Engineer: How does an antibody grip a mostly helical surface where prolines and alanines sit among polar side chains? Some spots invite nonpolar contact, while others need hydrogen-bond partners. The target is a stress-response A/B barrel domain-containing protein from Eubacteriales.

Its sequence is: MVRHIVSWNFKPELTEQQRKELAAQVVEQLNALQGQIPGLVHIQAHCPPMDSSNCDLVLYSEVSCPEDLPAYQNHPAHQAVLPLIKENFCDRRCCDF

The starting antibody Fv is: VH: QVQLQQSGTELMRPGASVKISCKAFGYNFTKSVTNWMKQRPGQGLDWIGYIVAVNGIATNNRKFKGKATLTVDRSSSTAYMELSSLTSEDSAVYYCARLNDKDFSLDYWGQGTLVTVSA VL: DIVLTQSPTYLAVSLGQRATISCRASESVSDEYYSYLHWYQQKPGQPPKLLIYRASKLESGIPARFSGSGSRTDFTLTINPVETDDVATYYCQQSHGYLFTFGSGTKLEIK

Backbone model:
């Protein structure tokens, strides 16, 4: 089991209304990957996470084995979500364990 | 049996639009990714794009943005491609193909749809 | 975009001999575990047919005289021995990049 955790912040130029709309959209698109990609056991996004957090978006995912991680990241279903994130978020941090 | 069945030959005039269908059989269409390809007579294969059926999000080759629009109807297990503002350069055979979601090959192809654009 | 360069464009091979087709990618089409490079055969009037997936794996129902090798940027399709049924155009295709691409094709003929 590999746990893949990624966090981001909103780009600073986004308005509060833009952030609210993006939060709903990005969480919906990421969570919809559940059950769609071989080897992806669990996926859950939060935007925002709990108030104790210092990031704006977190993605928690679990893949069955190490080779499933790049397969998940390269899968067209996952790739289709990335433009929304890359256009509106920054400060990507990643932790795998 | 896995199969993709495409709509029939289209004879079109310049400036028109055409919508090609690709009906899926024998697999879970909602969890699938459908690819589209163009092949002009005597020429190679051009990848147009793919569409993720679960959320309807398409990824298109830049060459075909504004030309090809990809959609799905999950209830009928059918992928569609619409070609707009047709010119003679759009005359080709168009294929749909299923992405194998484990190895990312295009393992099953439709029979092809011939589109002919003539003045 | 990842450009796939096939060579040769045309290949004439005697029956029973070995045919070798090259595909070179402009950047790696592999991760740590797999190469996302696939080979297809296309005969006139037919859709392409998958032969080899992930560089070297033989698709079900394809004769063992087809084989694939290579990794990262350099890939080879081998047909040995060549039979009359193998007259076709062969394409490599990558599905590693954000945008998929095909090679330009290699037409195999019997001389």

Analyst: Numbering runs sequentially along each chain. H: and L: mark the antibody's heavy and light chains, and unprefixed residues are the target's. All structures and outcomes here are computed predictions, not measurements.

Engineer: Take the start as the working design. What does H:K31H+L:Y33I do?

Analyst: It underperforms badly in silico. In the start, H:Lys31 in CDR-H1 hydrogen-bonds to the Gly35 backbone, and L:Tyr33 in CDR-L1 lies against Pro66, Glu67 and Pro70. Histidine has less reach than lysine, and isoleucine lacks tyrosine's flat face. Either could matter, but the mutant has no reliable pose to inspect.

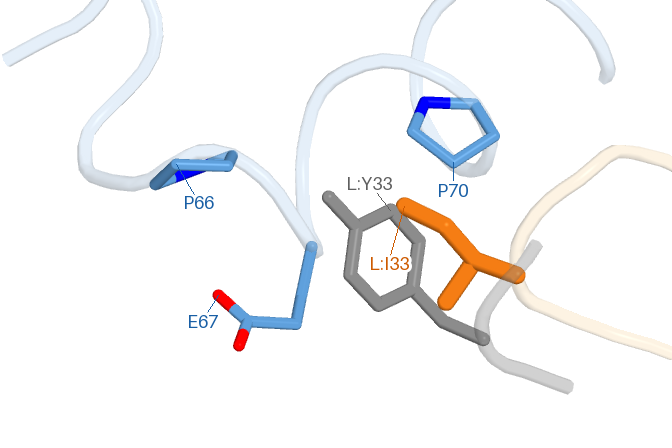
L:Y33I near Pro66, Glu67 and Pro70, with the old side chain gray, the new one orange and target residues blue. In every panel, a dashed line is a polar contact in that particular model; the text goes by what most predictions agree on, which may be fewer bonds.

Engineer: What about H:I57L, in CDR-H2?

Analyst: The modelled interaction is essentially unchanged. Isoleucine touches Gln29 and Ala80, while leucine touches Ala80 and Val81. An equally sized nonpolar side chain seems simply to trade contacts, and H:Ile57 stays.

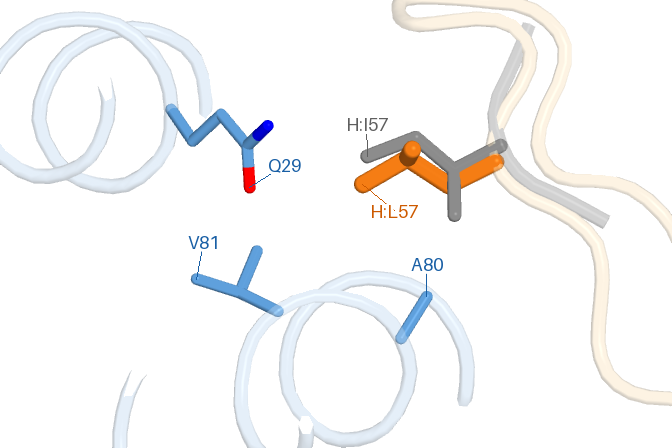
H:I57L beside Gln29, Ala80 and Val81.

Engineer: And H:K31I+H:D101Y+L:Y98K?

Analyst: That is predicted to destabilize the complex severely. Isoleucine cannot make the lysine's bond to Gly35. A bulky ring replaces H:Asp101, which rests on Pro38 from CDR-H3, and a charge replaces L:Tyr98, which grazes Gln79 and Pro83 from CDR-L3. No dependable pose emerges, so the cause stays open.

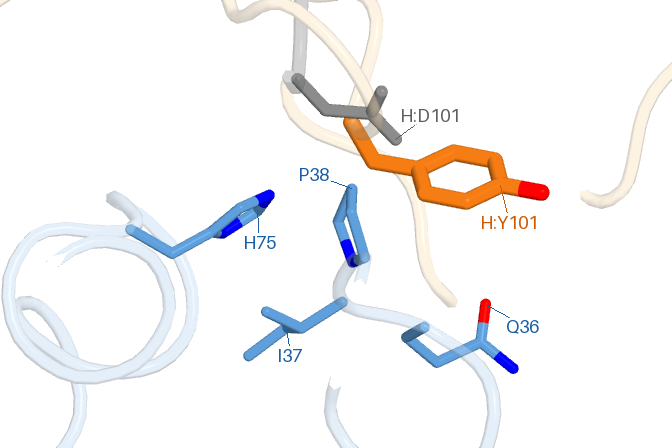
H:D101Y with Gln36, Ile37, Pro38 and His75.

Engineer: How does H:D101N+H:F104N fare, both in CDR-H3?

Analyst: It outperforms the start in silico and becomes the working design. H:Asn101 keeps the Pro38 contact and adds a hydrogen bond to His75. H:Phe104 lay against Asn74 and His75, whereas H:Asn104 bonds to the Asn74 backbone. L:Tyr36 also settles against Asn74. Neutral amides both donate and accept hydrogen bonds, which plausibly suits this polar stretch, though neither mutation can be credited alone.

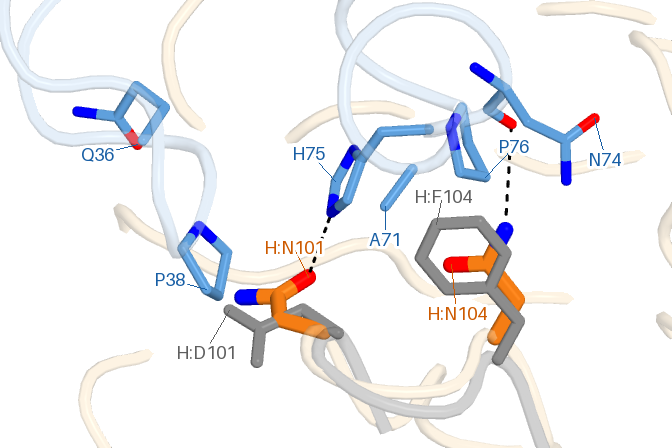
H:D101N+H:F104N among Gln36, Pro38, Ala71, Asn74, His75 and Pro76.

Engineer: What happens with H:T30H+H:N101Y?

Analyst: The modelled interaction gets much weaker, with no trustworthy pose. H:Thr30 in CDR-H1 only brushes Gln36, while H:Asn101 engages Pro38 and His75. Both mutants with tyrosine at H:101 fare badly, hinting at limited room, but each carries other mutations.

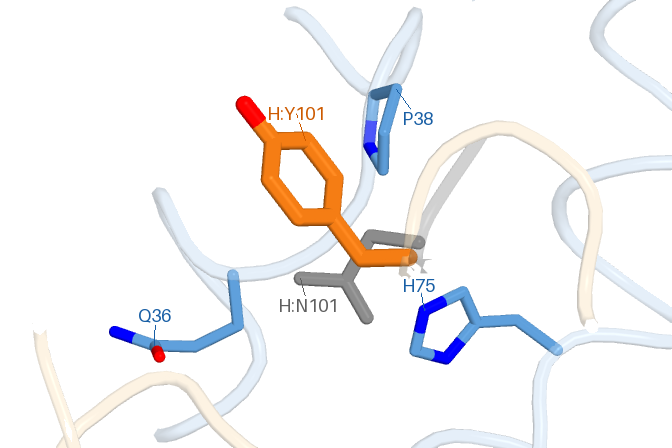
H:N101Y near Gln36, Pro38 and His75.

Engineer: Consider H:L99P+L:Y33W.

Analyst: A large destabilization is predicted, and the placement is uncertain. H:Leu99 in CDR-H3 touches Pro76, and proline there could distort the loop. Tryptophan stays aromatic but may be too large for L:Tyr33's place against Pro66, Glu67 and Pro70. The two effects cannot be separated.

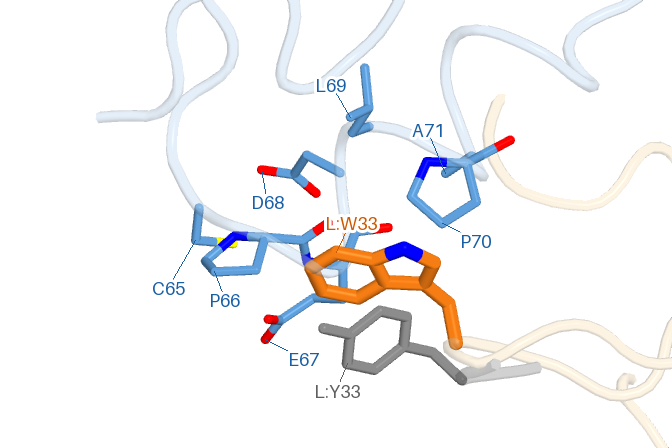
L:Y33W laid onto the earlier design's pose, with target residues Cys65 through Ala71.

Engineer: What does H:Y50F do, in CDR-H2?

Analyst: It performs about equally in silico. Both rings rest on Pro76, a common pairing of an aromatic face with proline, so the hydroxyl appears dispensable here. The working design keeps tyrosine.

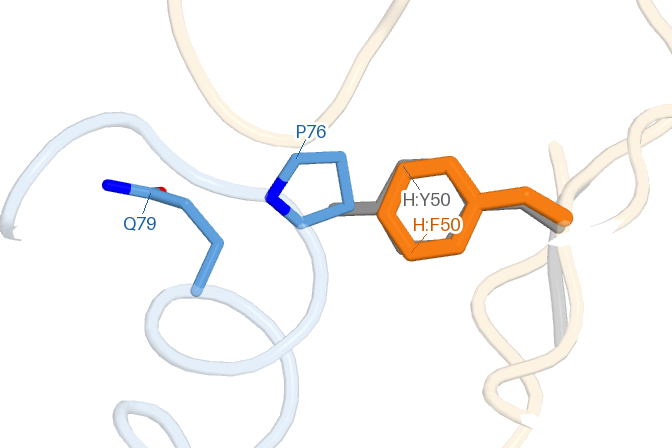
H:Y50F beside Pro76 and Gln79.

Engineer: And H:Y50E+L:D31E+L:Y36I?

Analyst: This mutant heavily underperforms in silico and yields no reliable pose. It replaces the ring on Pro76 with a charge, lengthens L:Asp31 beside Pro70, and removes the CDR-L1 ring of L:Tyr36 from Asn74. Losing aromatic surface is a plausible but unisolated cause.

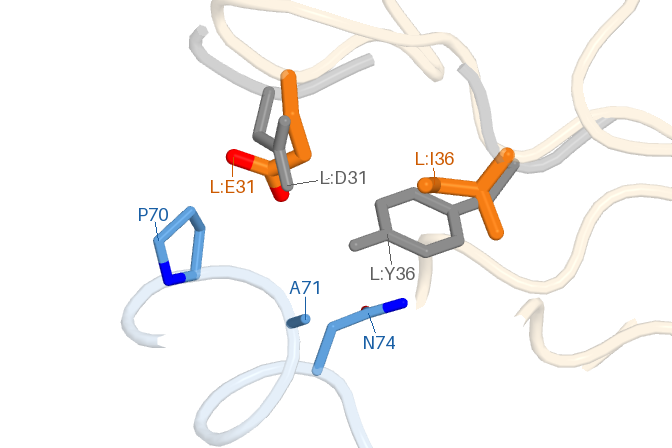
L:D31E+L:Y36I laid onto the earlier design's pose, near Pro70, Ala71 and Asn74.

Engineer: How about H:Y50R+L:D31E?

Analyst: The modelled interaction gets weaker. H:Arg50 still touches Pro76 and adds a hydrogen bond to Gln79, but L:Glu31 leaves Pro70 and only skims Asn74. The new bond apparently cannot offset the lost ring, the lost Pro70 contact, or both.

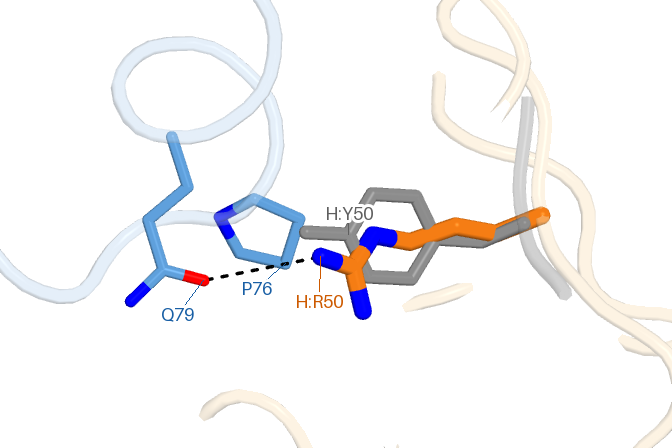
H:Y50R with Pro76 and Gln79.

Engineer: What comes of L:H96Y, in CDR-L3?

Analyst: It is predicted to stabilize the complex, and it joins the working design. Histidine hardly reaches Asn74, while the longer tyrosine lies against it. Meanwhile H:Asn104 loses its bond to the Asn74 backbone and L:Tyr36 loses its contact with that residue. The ring may cover Asn74 better, though the contacts alone don't explain the net gain.

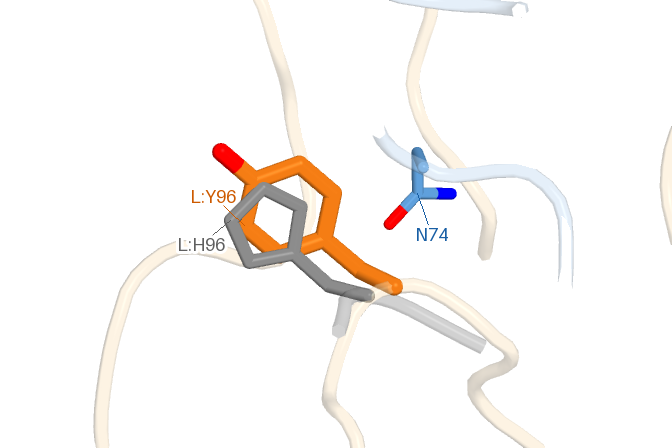
L:H96Y beside Asn74.

Engineer: What does H:I57L do in this background?

Analyst: The prediction stays level. Leucine keeps Gln29 and Ala80 and adds Val81, but L:Tyr96 slips off Asn74. These shifts may cancel, and the mutation is not kept.

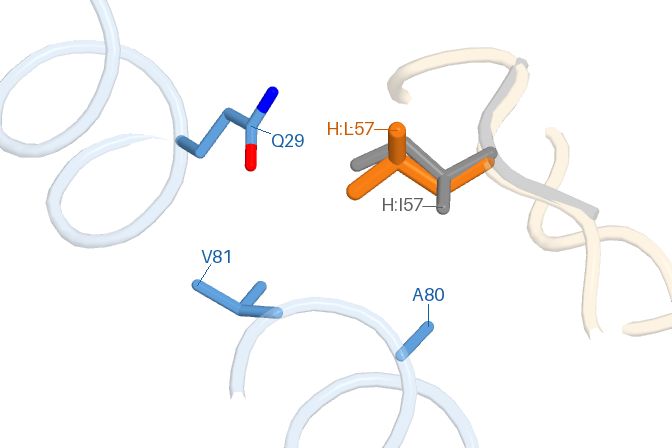
H:I57L against Gln29, Ala80 and Val81.

Engineer: And H:K102Y, in CDR-H3?

Analyst: It makes no clear difference in silico. Tyrosine rests on Pro38 as lysine's hydrocarbon stem does, while H:Lys31 loses a contact with Gln36. The positive charge seems unnecessary, but H:Lys102 remains.

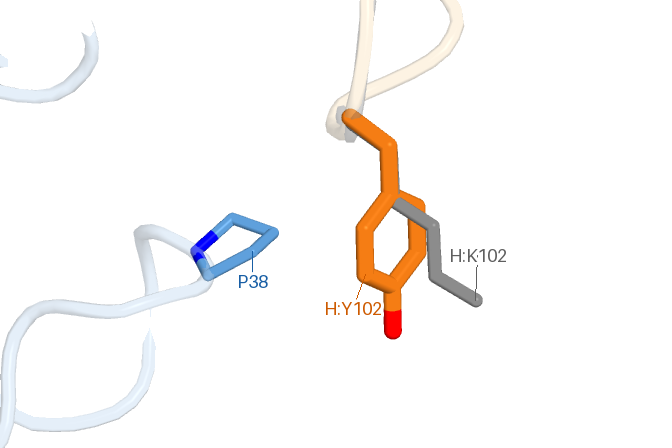
H:K102Y next to Pro38.

Engineer: How does H:Y50V fare?

Analyst: It is predicted to destabilize the complex. Valine scarcely reaches Pro76, which tyrosine covers. Since phenylalanine is tolerated, this position seems to need a broad side chain, and being nonpolar is not enough.

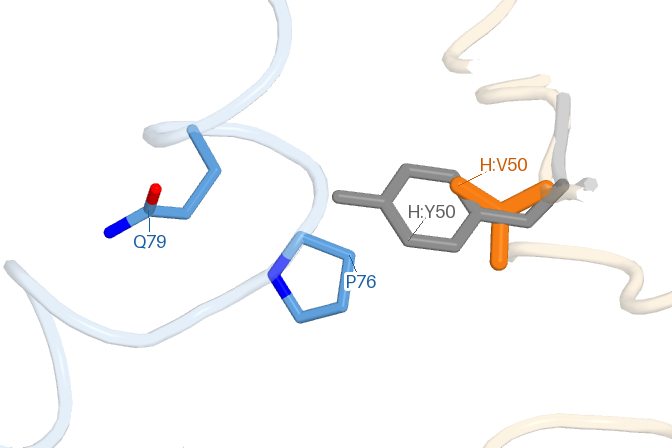
H:Y50V near Pro76 and Gln79.

Engineer: What about H:I57L+L:D31E+L:Y33M?

Analyst: The modelled interaction weakens sharply. H:Leu57 retains Gln29 and Ala80, and L:Glu31 retains Pro70, but L:Met33 finds no lasting hold where tyrosine spanned Pro66, Glu67 and Pro70. L:Phe100 also leaves Pro76. Regained hydrogen bonds to Asn74 from H:Asn104 and L:Tyr36 don't compensate. With H:I57L neutral alone, suspicion falls on the light chain, especially the missing tyrosine.

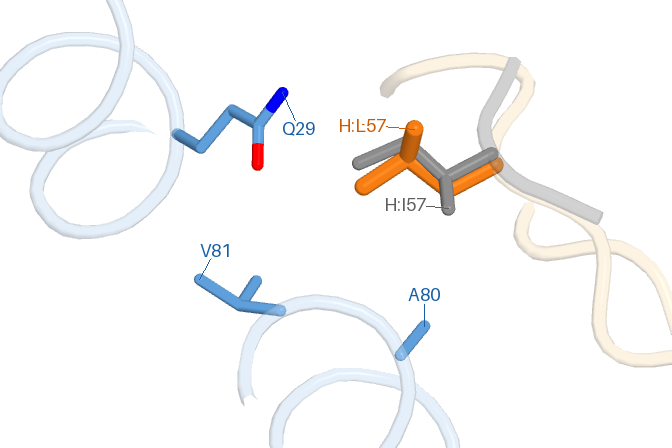
H:I57L with Gln29, Ala80 and Val81.

Engineer: Consider H:Y50F+L:Y96P.

Analyst: It underperforms in silico. H:Phe50 stays on Pro76, but L:Pro96 makes only glancing contact with Asn74, and L:Tyr98 loses Pro83, although H:Asn104 regains its bond to the Asn74 backbone. H:Y50F is neutral in the earlier background, so proline is the likelier cause, perhaps by removing the aromatic ring and reshaping CDR-L3.

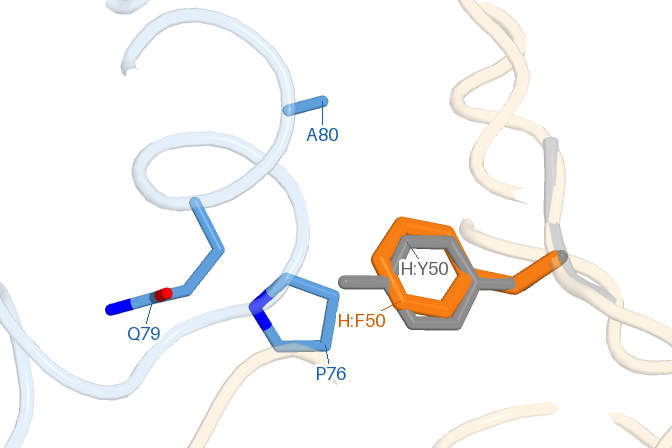
H:Y50F near Pro76, Gln79 and Ala80.

Engineer: What happens with H:I57L+H:A58T+L:Y98R?

Analyst: The modelled interaction gets stronger, and all three enter the working design. H:Leu57 adds Val81 to the Gln29 and Ala80 contacts. Its CDR-H2 neighbor H:58 has no lasting target contact as alanine or threonine. L:Arg98 lies along Gln79 and Pro83 as the tyrosine did, and H:Tyr50 gains a hydrogen bond to the Pro76 backbone. Because H:I57L alone is neutral, the gain probably needs at least one of the other mutations, perhaps through a small shift in fit.

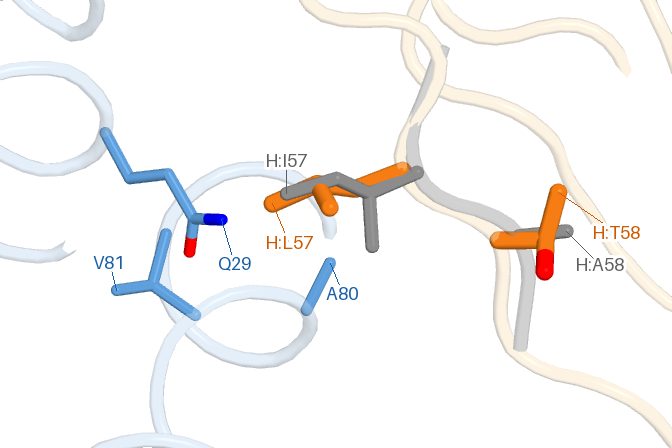
H:I57L+H:A58T by Gln29, Ala80 and Val81.

Engineer: And H:V33I+L:Y96I+L:R98Q?

Analyst: It comes out about even in silico and is not adopted. H:Ile33 in CDR-H1 extends valine's Pro76 contact to Ala77. L:Gln98 keeps Gln79 and Pro83 and adds backbone-mediated hydrogen bonds with Gln79. H:Asn101 and H:Asn104 gain bonds to His75 and Asn74 respectively, and H:Asn104 reaches Pro76. However, L:Ile96 largely gives up tyrosine's contact with Asn74, which may offset those gains.

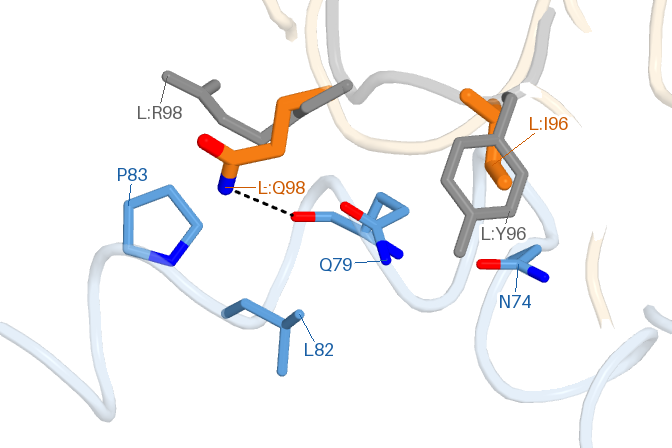
L:R98Q+L:Y96I among Asn74, Gln79, Leu82 and Pro83.

Engineer: Which design comes out best overall?

Analyst: The one carrying H:I57L+H:A58T+H:D101N+H:F104N+L:H96Y+L:Y98R. It far outperforms the start in silico, and its interface is predicted with confidence.

Its sequence is: VH: QVQLQQSGTELMRPGASVKISCKAFGYNFTKSVTNWMKQRPGQGLDWIGYIVAVNGLTTNNRKFKGKATLTVDRSSSTAYMELSSLTSEDSAVYYCARLNNKDNSLDYWGQGTLVTVSA VL: DIVLTQSPTYLAVSLGQRATISCRASESVSDEYYSYLHWYQQKPGQPPKLLIYRASKLESGIPARFSGSGSRTDFTLTINPVETDDVATYYCQQSYGRLFTFGSGTKLEIK

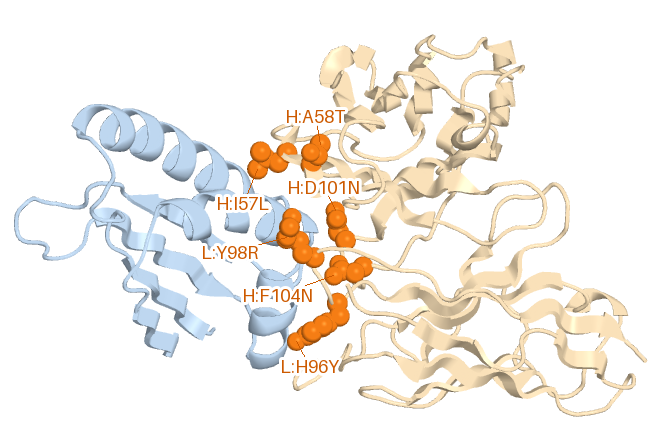
The whole final complex, with the target pale blue, the binder pale orange and side chains that differ from the start as orange spheres.

Engineer: So what does this target want from a binder?

Analyst: The predictions favor covering its prolines. Pro76 is central, surrounded by H:Val33, H:Leu99, L:Phe100 and an aromatic ring at H:50. L:Tyr33 spans Pro66, Glu67 and Pro70, with L:Tyr34 and L:Asp31 alongside. Pro38 accepts lysine or tyrosine at H:102, and the patch around Ala80 accepts isoleucine or leucine at H:57.

Around Asn74 and His75, the predictions favor the asparagine pair at H:101 and H:104, although H:Asn104 has no steady contact in the final model, and tyrosine at L:96. Arginine at L:98, along Gln79 and Pro83, belongs to the best combination, but its own contribution is unresolved.

They disfavor valine at H:50. Less certainly, since these come with other mutations, they disfavor charges at H:50, replacing H:Lys31, L:Asp31 or L:Tyr33, tyrosine at H:101, and proline at H:99 or L:96. Extra hydrogen bonds do not rescue the predicted binding of mutants that give up an aromatic ring on a target proline.